Mutating a minibinder against NrdH-redoxin

The target is NrdH-redoxin from Acidimicrobiia.

Target sequence: MTQGADDQGWVDQDSATVAVDVYWRPGCPFCSVLFRSLRRAGLPMREVNIWEDPDAAAFVRAHARGNETVPTVDVAGTVLVNPPAKAVLAYAADAGIALGEPEG

Starting binder: SLSEDEIIAINIRRMAEIVEEFAEEEGPEAAEKVAKEFVKEFARQLGVLEKSKEEIREILEKYLEDDNELALKFADKYLQ

Folding the sequences together gives this model.
């Protein structure tokens, strides 16, 4: 498997088609717990910091009636608000998203 | 999109699950400490303070249906 020194393998090739987006913010303890579990499972995901991305913050507010509730996870178009890792992994499996290696 | 009540139910369930994991891994005193920290952060994020303890119980029963035991125990202990 190419971890590739230049991200030429699995990351760039699949980033436009990565079907899991995890919306988070600095200092969020729910987010830290979720990331730990999802990274250990090898779930390919994009980590989207809503404090650095106004469109991402707006996306989260749209799913929580104006609140910036994080973590919010978009699994192939299905949005989960503050889910446990097992729910994210179950939805990913249902969507056919394969687990990758931890680096990737 | 989720209503405010659904978000409250989801967040309480998530806190209850995390606290249970801490109790299993680190013991009841560590779980108690993290529970109080999460309750403070949750109350700050959402206006749960505007709801009575009975309203919170009704919300949990409505939105979590059969998967509500941990959330109800947590709410009874820390939000009441």

All structures here are computed, and each outcome reflects how a prediction model scores the interface, not a measurement.

1. What does F38L do in the binder's second helix? Prediction: it ranks far higher and becomes the working design. Like Phe38, Leu38 rests against target Pro29 and Phe30. Elsewhere, binder Phe22, Glu37 and Glu41 gain contacts with target Val33, Pro29 and Cys28, respectively, while binder Ile18 loses Phe30. The smaller hydrophobic side chain may let the helices settle closer to the target.

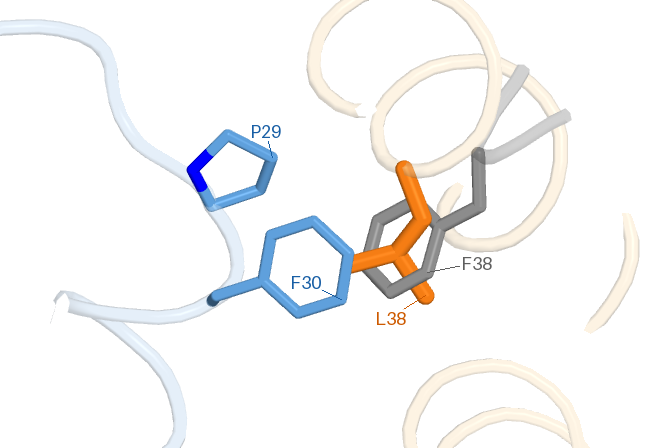
F38L beside target Pro29 and Phe30, with the old side chain gray, the new one orange and target residues blue. These views use one predicted model apiece and draw its polar contacts as dashes; the text counts only contacts that most of the models share.

2. How does I18G, in the first helix, compare with the working design? Prediction: it is far inferior by the score. Ile18 lies against target Val33, whereas the glycine variant cannot be placed reliably. Glycine removes a hydrophobic side chain and favors helices poorly, and either could matter.

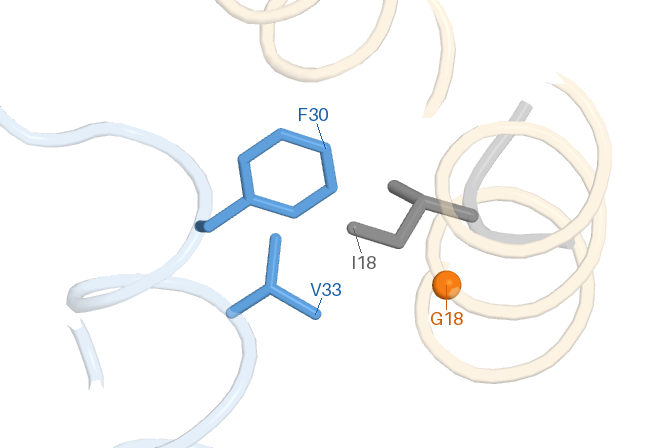
I18G with target Phe30 and Val33.

3. Can methionine replace the first helix's Arg14, as in R14M? Prediction: the variant ranks far lower. Arg14 reaches across target Phe30, Asn82 and Pro84, but with methionine the binder's position is uncertain. A long, flexible side chain alone seems insufficient.

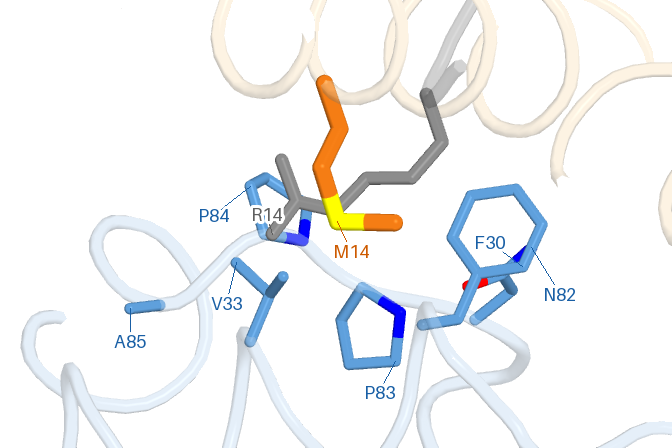
R14M near target Phe30, Val33, Asn82 and Pro84.

4. What follows from E41P in the second helix? Prediction: a large fall in rank. Glu41 forms a salt bridge with target Arg25 and touches Cys28, Pro29 and Phe30. The variant has no dependable placement, plausibly because proline both removes the charge and disrupts helical hydrogen bonding.

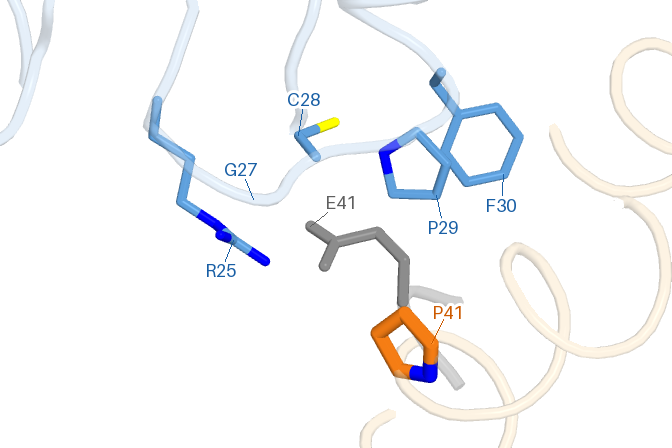
E41P laid onto the earlier design's pose, with target Arg25 and Gly27 through Phe30.

5. Does I18H suit the binder position facing target Val33? Prediction: by the score, it is far inferior. Ile18's contact with Val33 gives way to an uncertain arrangement of the two proteins. A polar ring does not appear to stand in for isoleucine, which, taken with glycine, suggests a need for aliphatic bulk.

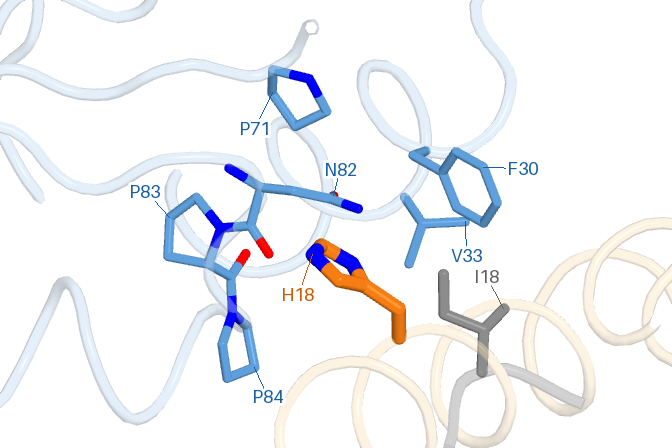
I18H near target Phe30, Val33 and Pro84.

6. What happens with R14K, which keeps the binder's positive charge? Prediction: it ranks far below the working design. The model cannot settle where this variant sits, so nothing reliably replaces arginine's contacts with target Phe30, Asn82 and Pro84. Both lysine and methionine lack the flat guanidinium group, which may be what fits this surface.

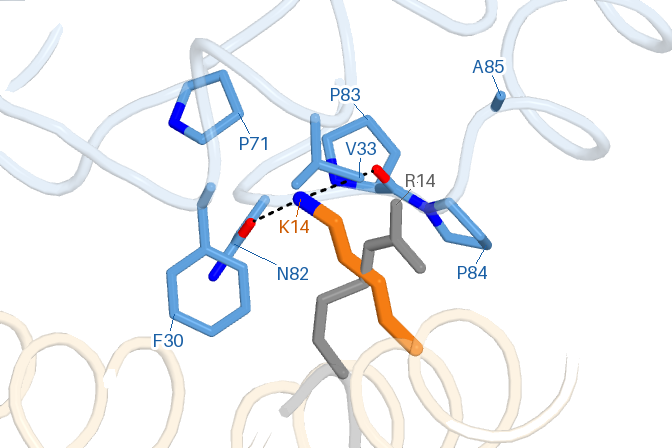
R14K near target Phe30, Asn82 and Pro84.

7. What is the effect of reversing a binder charge with E41R? Prediction: the result is far inferior by the score. Glu41 pairs with target Arg25, which another arginine would be expected to repel, though the variant's placement is too doubtful to show this. Both replacements tried here remove the acid, suggesting that the salt bridge matters.

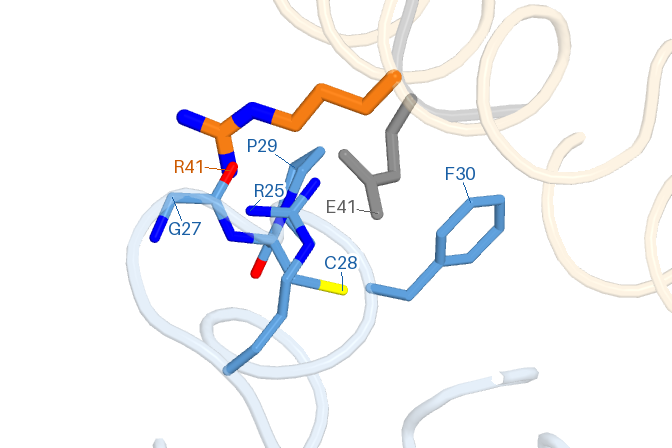
E41R laid onto the earlier design's pose, with target Arg25 and Gly27 through Phe30.

8. How does N11L fare in the first helix? Prediction: it is superior by the score and joins F38L in the working design. Asn11 hydrogen-bonds to target Asn82, while Leu11 simply leans against it, and binder Ile18 regains target Phe30. Leucine's nonpolar surface and stronger helix preference may outweigh the lost bond.

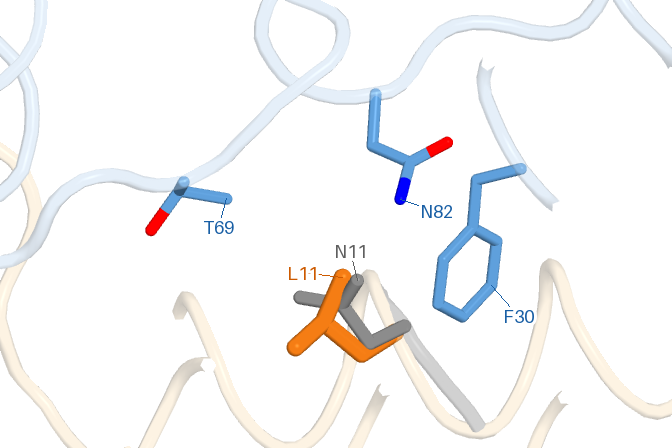
N11L with target Phe30, Thr69 and Asn82.

9. Does L49F, in a binder loop, make a difference? Prediction: the rank is about the same, and the working design keeps Leu49. Neither side chain makes lasting contact with the target, so the added ring probably has nothing there to engage.

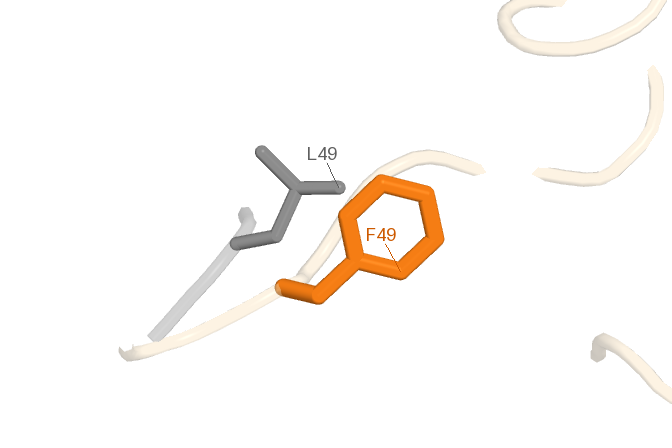
L49F, with no target residue close enough to draw.

10. What comes of L38I, a swap between isomers in the second helix? Prediction: isoleucine ranks lower. Both residues touch target Pro29 and Phe30, so the contacts do not explain the gap. With leucine also ahead of phenylalanine, exact shape seems important, and isoleucine's branch near the backbone may suit the helix less well.

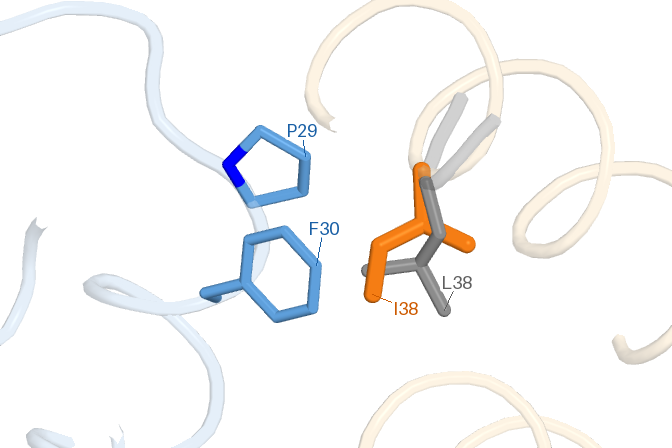
L38I with target Pro29 and Phe30.

11. What if D67N removes a charge from a binder loop? Prediction: the variant is inferior by the score. Neither residue holds a contact with the target, yet the interface shifts. Binder Gln45 loses target Thr69 and its hydrogen bond to the Val70 backbone, and binder Leu11 trades target Asn82 for Phe30. Binder Ile7 and Ile10 pick up the target's own Asn67 and Asn82, respectively. The Gln45 losses may contribute, but how this mutation causes them is unclear.

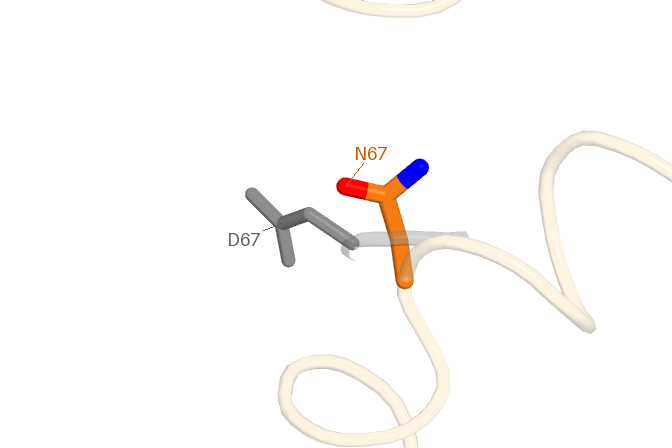
D67N, with the old binder laid onto the new pose and no target residue close enough to draw.

12. Where does E17M, in the first helix, place the binder? Prediction: lower in rank than the working design. Glutamate and methionine each only graze target Pro84, leaving the contacts uninformative. One possibility is that this peripheral position is better served by a charged residue facing water.

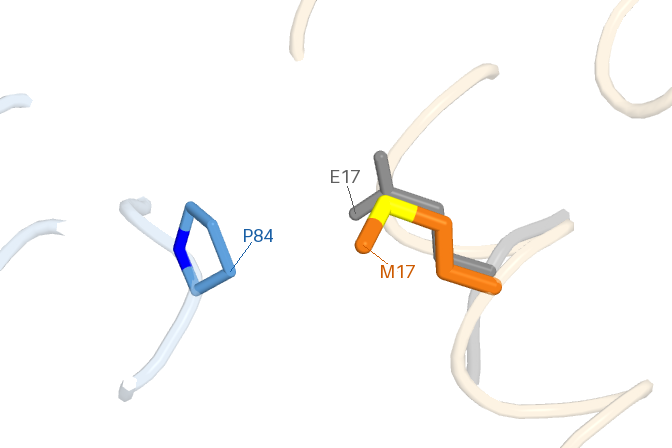
E17M with target Pro84.

13. How does R14K behave now that the binder carries Leu11? Prediction: it again ranks far lower. Arg14 still spans target Phe30, Asn82 and Pro84, and the lysine variant again lacks a trustworthy placement. The apparent preference for arginine holds with either residue at position 11.

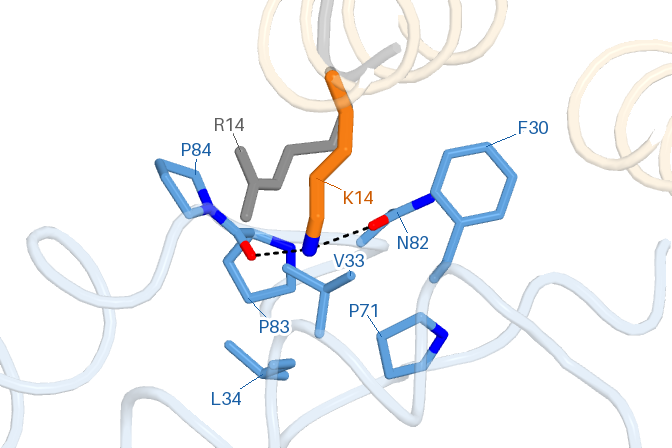
R14K in the Leu11 design, near target Phe30, Asn82 and Pro84.

14. What does I10P do within the first helix? Prediction: the score marks it as far inferior. Ile10 only brushes target Val81 and Asn82, and Pro10 keeps no stable contact. Binder Leu2, Ile7 and Arg14 lose target Val81, Ala64 and Asn82, respectively, although binder Leu11 gains Phe30. Such widespread losses suggest that proline distorts the helix.

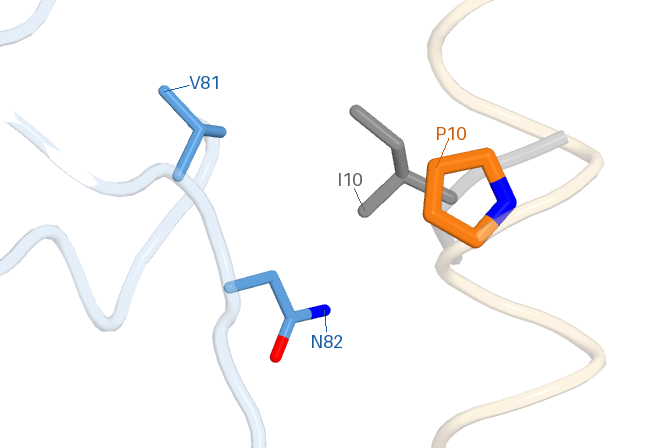
I10P with target Val81 and Asn82.

15. What is the result of shortening a first-helix side chain with M15A? Prediction: the rank is essentially unchanged, and Met15 stays. Alanine still touches target Phe30, as methionine does, so the part nearest the backbone may supply most of what this position offers.

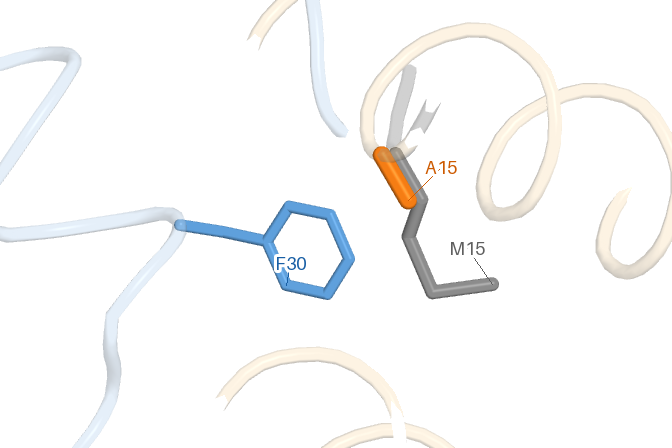
M15A with target Phe30.

16. How does R44K compare in the second helix? Prediction: it ranks about level and is not carried forward. Arginine and lysine both put a positive charge near target Arg25, so any repulsion probably persists.

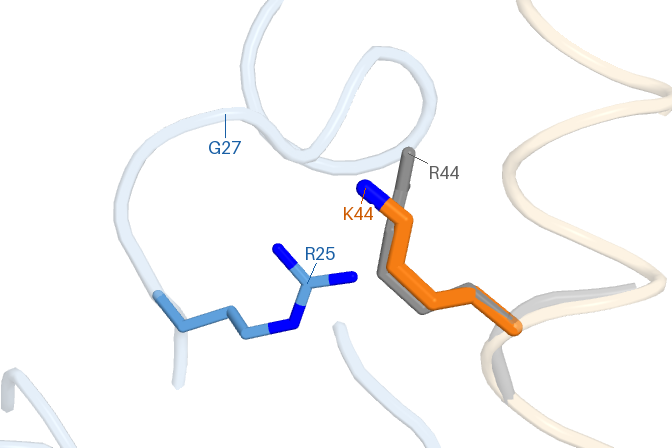
R44K with target Arg25 and Gly27.

The best design overall carries F38L and N11L. It ranks far higher than the start, and its interface is predicted with confidence.

Final binder: SLSEDEIIAILIRRMAEIVEEFAEEEGPEAAEKVAKELVKEFARQLGVLEKSKEEIREILEKYLEDDNELALKFADKYLQ

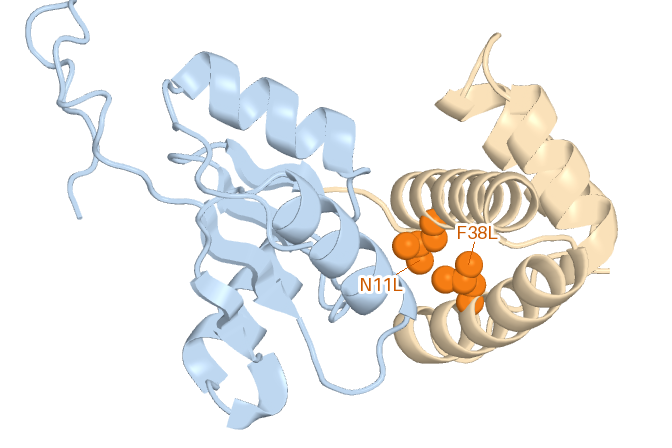
The final complex, with the target pale blue, the binder pale orange and the side chains that differ from the start as orange spheres.

The predictions favor a binder that covers target Pro29, Phe30 and Val33 with well-fitted hydrophobic side chains: leucine at binder position 38, ahead of phenylalanine or isoleucine, and isoleucine at 18, ahead of glycine or histidine. They also favor Leu11 against target Asn82, Arg14 across target Phe30, Asn82 and Pro84, and Glu41 paired with target Arg25.

In the final model, binder Leu2, Ile7, Phe22, Glu26 and Gln45 extend the interface, with Glu26 forming a salt bridge to target Arg36, but none is tested by mutation. Binder positions 15, 44 and 49 tolerate the replacements tried. The predictions argue against proline in the contacting helices, a positive charge at 41, and lysine or methionine at 14. They also favor keeping binder Glu17 and Asp67, although these touch the target little or not at all.